# Tuning a helical minibinder against a bacterial DUF86 protein

The starting design is a 93-residue minibinder that lays its fourth helix across a bacterial DUF86 domain-containing protein, with support from helices 1 and 2. All structures and effects here are computed, and none has been confirmed at the bench.

Target: MEADQLGRLRDILEAARLIARYVANTSENAFLGDTQKQDAVIRRLEIIGEATAHLNENTRREVPALPFRKMRGMRNIVAHEYANVNLKIVWEVATVHVPEVCAALEQFFARQEE

Starting binder: MPKFENVENYSIKELGEMLSYFLNEVKKNGKLSKEELEAIKKILPQLKRAIKRLEKEMDENPEKYEDDDEAEFKLMILGFVYRELKKLLKKFQ

Co-folded model of the target and the binder:
Amino acid sequence: MEADQLGRLRDILEAARLIARYVANTSENAFLGDTQKQDAVIRRLEIIGEATAHLNENTRREVPALPFRKMRGMRNIVAHEYANVNLKIVWEVATVHVPEVCAALEQFFARQEE
Amino acid sequence: MPKFENVENYSIKELGEMLSYFLNEVKKNGKLSKEELEAIKKILPQLKRAIKRLEKEMDENPEKYEDDDEAEFKLMILGFVYRELKKLLKKFQ
């Protein structure tokens, strides 16, 4: 795997870990009322989606546990106008789908250190 | 209550507006009416069919959808709306 591809995977993992920290010990209702935390999570989703768009086919084959389709979809949460439901979608992505990304990359990088 | 017909063919905007309607009713009334609950029961199978249809289309045409972020986003929205409406049924039925 090329060095730039590994760097993008590390950027994704860092963003995913930050999202996990931002939503830790937070209820959905608290999140929906917290503009600062909303903006922080959305910014990290943008980073994940942008980095995912630059992952090449070889990288995708080497990390098959990553949910690439869902990760690309994270970029579009930002690209659409925030309709009445967008913050609830952001919450679901942050608490359900981002942990999948984090787990897959943590496992991948743990295997690289062996 | 708005008529939610042909939900299978709804746009992302229409899906969002439909979910917002039910969420606002809960916010205003603390519950959903029998009519609203029956509507959700009819909507859920249509959403499930839309999800399966889009998944099948994307799986059978990978080159058409390889870099189609809008299709992935619609699938995410369909799944999200399905789960939110199912939660409302469980809570208020």

The binder's Phe73, Met76, Ile77 and Phe80 cover a patch around target Ile77 and Ile89. At one end, acidic binder residues meet target Arg69 and Arg72. At the other, binder Arg83 and Glu84 pair with target Glu92 and Lys88, respectively. Each variant below mutates the binder and is compared with the parent sequence, meaning the best design up to that point.

## The binding face of helix 4

When glutamate 84 is changed to leucine, contact with the target should weaken. The glutamate forms a salt bridge with target Lys88, although it also lies near the like-charged Glu92. With leucine, the binder cannot be placed reliably, so the new contacts are unknown. A greasy side chain probably suits this charged spot poorly.

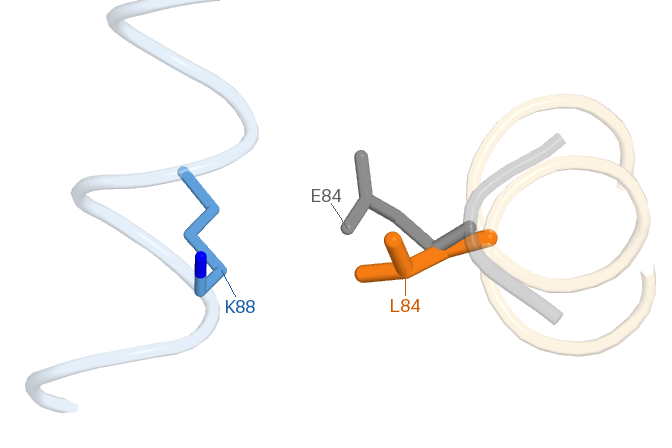
Glutamate 84 to leucine beside target Lys88, with the old side chain gray, the new one orange and target residues blue. These views use one predicted model apiece and draw its polar contacts as dashes; the discussion ignores those that don't recur across predictions.

Predicted binding after isoleucine 77 to phenylalanine is tentatively improved. Isoleucine touches only target Ile89, whereas the ring also reaches Tyr82 and Val85, and binder Phe73 now meets Ile89 too. The larger side chain seems to fill this hydrophobic patch better. This variant becomes the parent sequence.

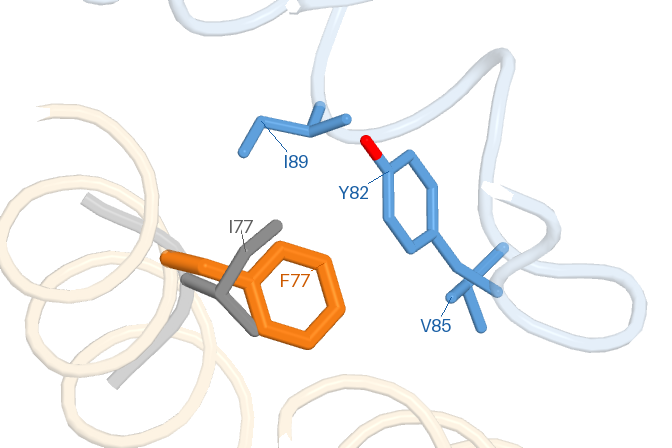
Isoleucine 77 to phenylalanine, with target Tyr82, Val85 and Ile89.

Phenylalanine 73 to lysine leaves an equally good predicted binder. Lysine gives up packing against target Gly73, Ile77 and Ile89, but gains a salt bridge to Glu81 and a backbone hydrogen bond to Tyr82. Polar gains may offset hydrophobic losses, though surrounding contacts shift too. The parent sequence stays, as it does after any tie or loss.

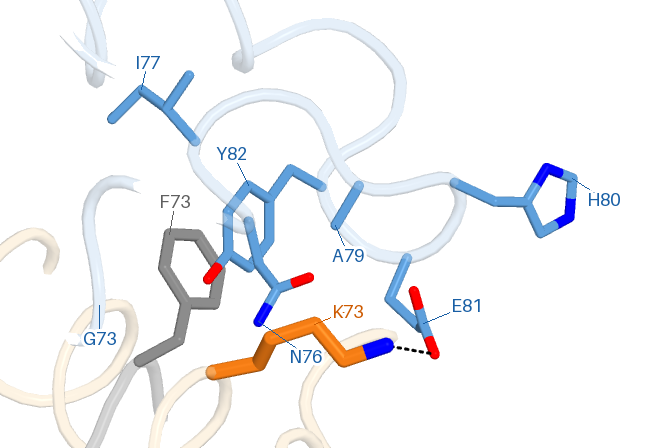
Phenylalanine 73 to lysine, with target Asn76, Ile77, Glu81 and Tyr82.

When glutamate 84 is shortened to aspartate, contact with the target should weaken sharply. The bridge to target Lys88 disappears while the negative charge stays near Glu92, and binder Met58 loses target Arg69. The shorter side chain may leave its charge badly placed, with repulsion and nothing to compensate.

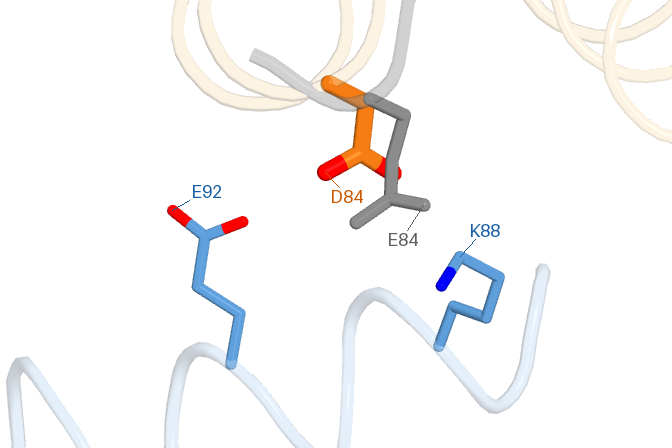
Glutamate 84 to aspartate, with target Lys88 and Glu92.

Modelled binding after glutamate 70 to methionine is about unchanged. A hydrogen bond and packing with target His80 give way to packing against Asn76, so that hydrogen bond looks replaceable.

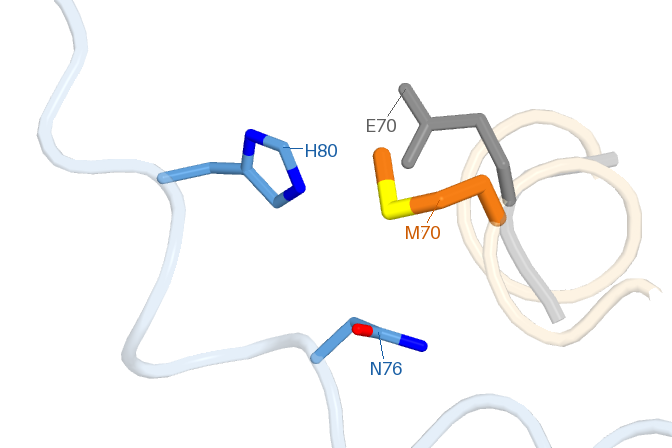
Glutamate 70 to methionine, with target Asn76 and His80.

## Charged positions on helices 1 and 4

Lysine 13 to phenylalanine, combined with glutamate 84 to aspartate, gives a much weaker predicted binder. Lys13 only grazes target Glu81 in the parent sequence, and the variant has no dependable docked structure. Asp84 alone already causes a large drop, so the effect of Phe13 cannot be separated.

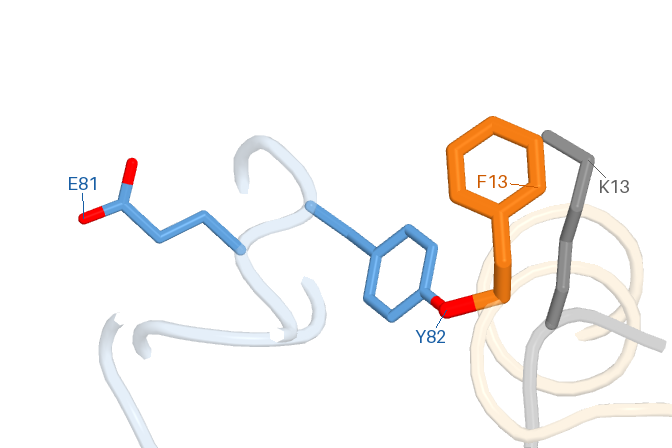
Lysine 13 to phenylalanine, with target Glu81 and Tyr82.

When glutamate 17 becomes alanine, contact with the target should hold steady. The glutamate merely brushes target Ala83. Alanine and binder Ser20 both settle against target Tyr82, while binder Asp69 loses a backbone hydrogen bond to target Asn76. The charge at 17 appears dispensable.

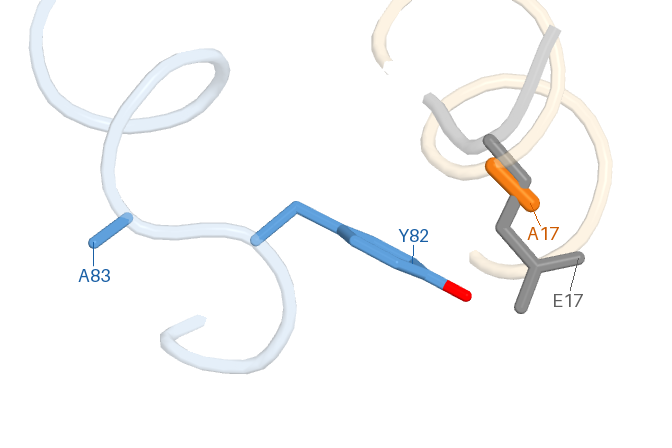
Glutamate 17 to alanine, with target Tyr82 and Ala83.

Predicted binding after glutamate 72 to aspartate plus glutamate 84 to glutamine is tentatively improved. Binder position 72 moves its packing and salt bridge from target Arg69 to Arg72, which loses its bridge to binder Asp69. Gln84 gives up the bridge to target Lys88, but also carries no charge to repel Glu92. This variant alone cannot show which mutation helps, and both enter the parent sequence.

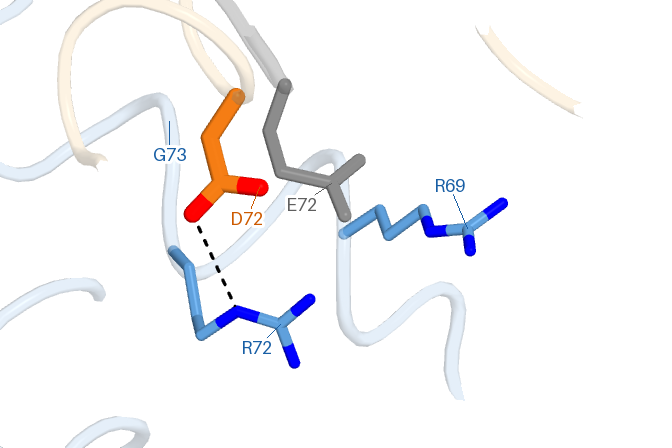
Glutamate 72 to aspartate, with target Arg69, Arg72 and Gly73.

Lysine 87 to serine leaves a binder of similar predicted strength. Neither side chain keeps a lasting hold on the target, which probably explains the indifference.

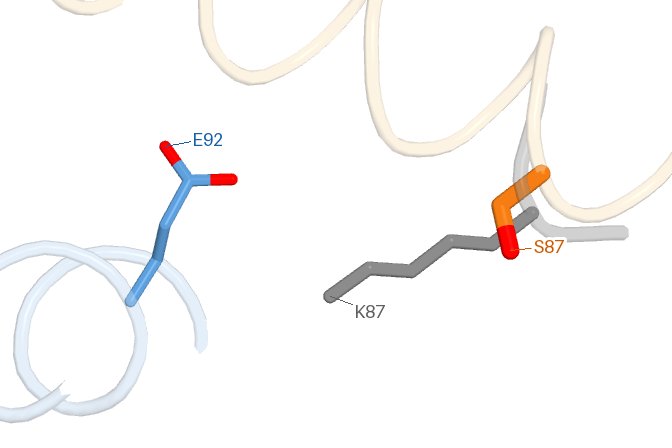
Lysine 87 to serine, with target Glu92.

When glutamine 84 reverts to glutamate, contact with the target should stay about the same. A faint touch on target Glu92 becomes a faint touch on Lys88, without a restored salt bridge. This points to Asp72 as the source of the double mutation's gain, perhaps because the shorter acid pairs well with target Arg72. At 84, a long polar side chain seems to matter more than charge.

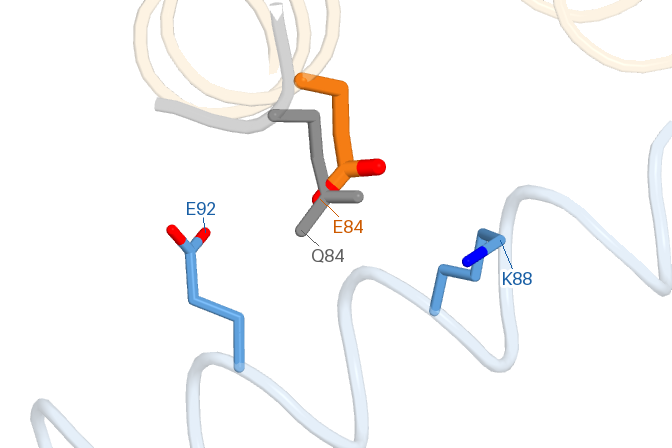
Glutamine 84 to glutamate, with target Lys88 and Glu92.

## Packing around the hydrophobic patch

Modelled binding after glycine 16 to methionine is tentatively reduced. Glycine lies in light contact with target Tyr82, Ala83 and Val85. Methionine presses against Tyr82, and binder Ile12 loses its own contact with that ring. The added bulk may crowd helix 1 where it approaches the target loop.

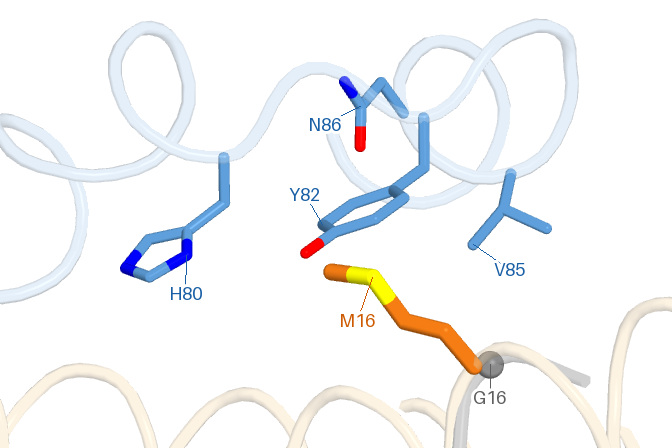
Glycine 16 to methionine, with target His80, Tyr82, Val85 and Asn86.

Methionine 76 to leucine leaves a stronger predicted binder. Methionine rests on target Gly73 alone, while leucine also engages Lys70 and Val93, and binder Ser20 regains its hydrogen bond to target Asn84. A branched, less flexible side chain plausibly fits better in the space beside the glycine. Leu76 joins the parent sequence.

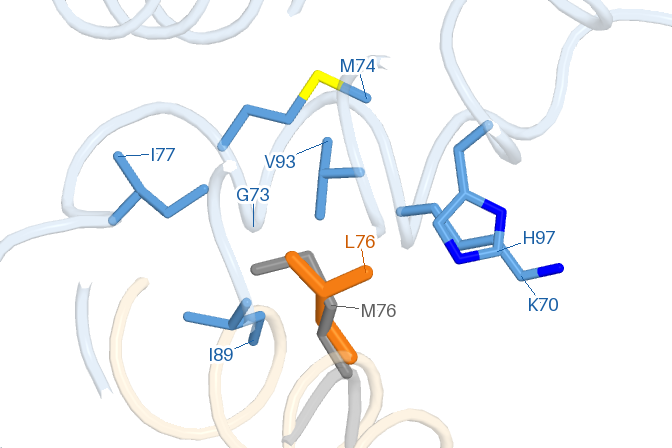
Methionine 76 to leucine, with target Lys70, Gly73, Ile77 and Val93.

When leucine 23 becomes phenylalanine, contact with the target should be much as before. The ring keeps target Lys88 and adds Val85, but binder Ser20 loses its bond to target Asn84. Extra bulk here seems to bring no net benefit.

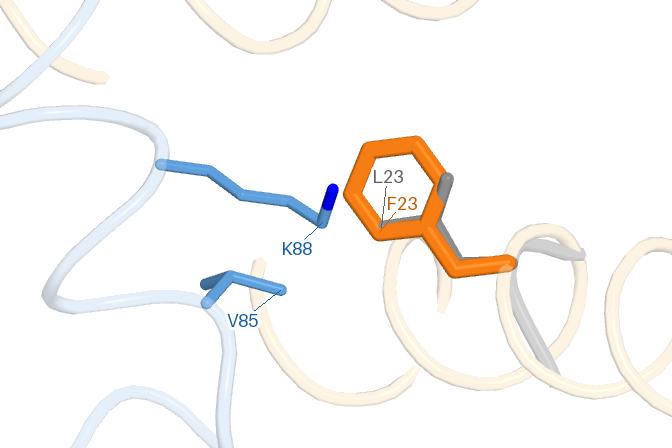
Leucine 23 to phenylalanine, with target Val85 and Lys88.

## Helix 2 and the interface margins

Predicted binding after leucine 54 to phenylalanine is essentially unchanged. Neither residue makes steady contact with the target, and the binder apparently accommodates the ring.

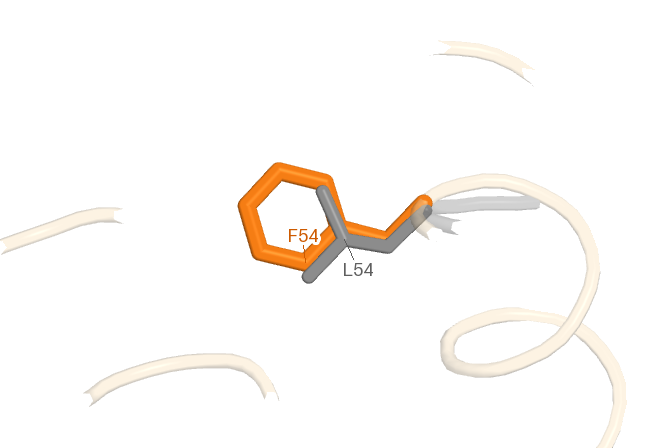
Leucine 54 to phenylalanine, with no target residue near enough to draw.

Methionine 58 to leucine leaves a comparable predicted binder. Both lean on target Arg69, whose long side chain offers a nonpolar surface that either can presumably cover.

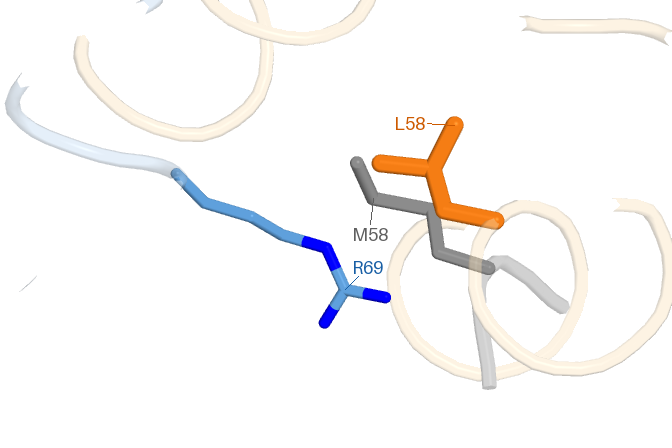
Methionine 58 to leucine, with target Arg69.

When phenylalanine 73 becomes leucine, contact with the target should persist at about the same level. Packing against target Ile77, Tyr82 and Ile89 fades to glancing contacts, while binder Leu76 picks up Ile89. That neighbor may compensate. As with lysine, the result suggests that position 73 does not require a ring.

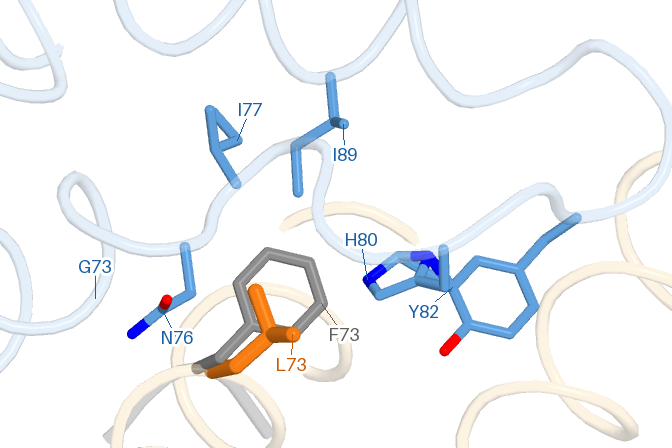
Phenylalanine 73 to leucine, with target Ile77, His80, Tyr82 and Ile89.

Modelled binding after leucine 23 to alanine is tentatively reduced. Alanine falls short of target Lys88, binder Phe80 loses target Val85, and binder Ser20 loses target Asn84. New contacts elsewhere, including a bridge from binder Asp67 to target Arg75, evidently do not make up for this. Since phenylalanine is tolerated, position 23 seems to need enough bulk to reach the target.

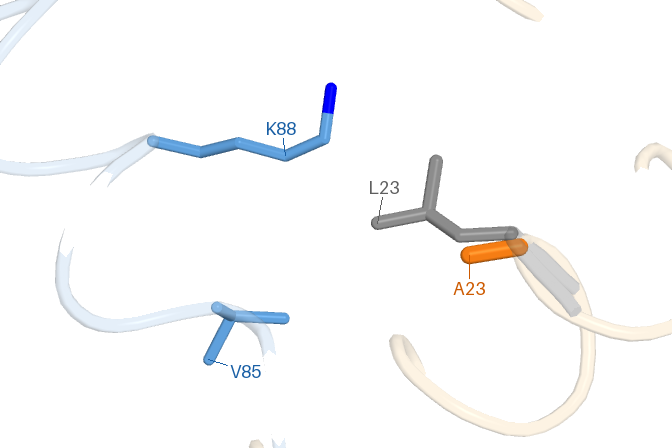
Leucine 23 to alanine, with target Val85 and Lys88.

Lysine 28 to glutamate together with glycine 79 to glutamate leaves an equally good predicted binder. Position 28 makes no steady target contact either way. Glu79 just reaches target Lys70 without forming a salt bridge, and binder Ser20 loses its bond to target Asn84.

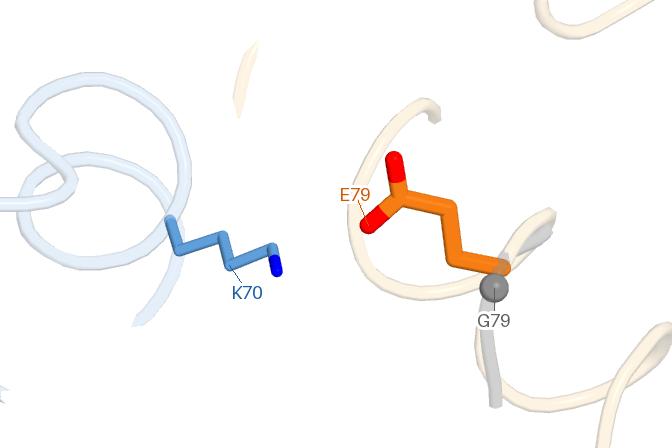
Glycine 79 to glutamate, with target Lys70.

## The whole interface

The best design carries isoleucine 77 to phenylalanine, glutamate 72 to aspartate, glutamate 84 to glutamine and methionine 76 to leucine. It is predicted to bind far better than the starting design, with a confidently modelled interface.

Final binder: MPKFENVENYSIKELGEMLSYFLNEVKKNGKLSKEELEAIKKILPQLKRAIKRLEKEMDENPEKYEDDDEADFKLLFLGFVYRQLKKLLKKFQ

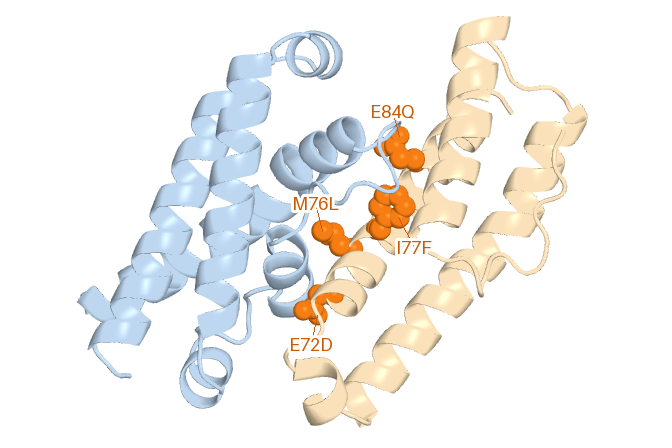
The final complex, with the target pale blue, the binder pale orange and side chains that differ from the start as orange spheres.

The predictions favor a well-filled hydrophobic center. Binder Phe77 covers target Tyr82, Val85 and Ile89, while binder Leu76 fits against target Lys70, Gly73 and Val93. Binder Phe80 spans target Val85, Lys88, Ile89 and Glu92, although no variant tests it. Position 23 needs a substantial hydrophobic side chain against target Lys88, whereas 73 is more permissive.

Around that center, they favor complementary charges, especially binder Asp72 against target Arg72. The final model also pairs binder Asp59, Asp69 and Arg83 with target Arg69, Arg75 and Glu92, respectively, though these positions are untested. Position 84 does best with glutamine or glutamate. The substitutions to avoid are aspartate or leucine at 84, alanine at 23, and a bulky residue such as methionine at 16.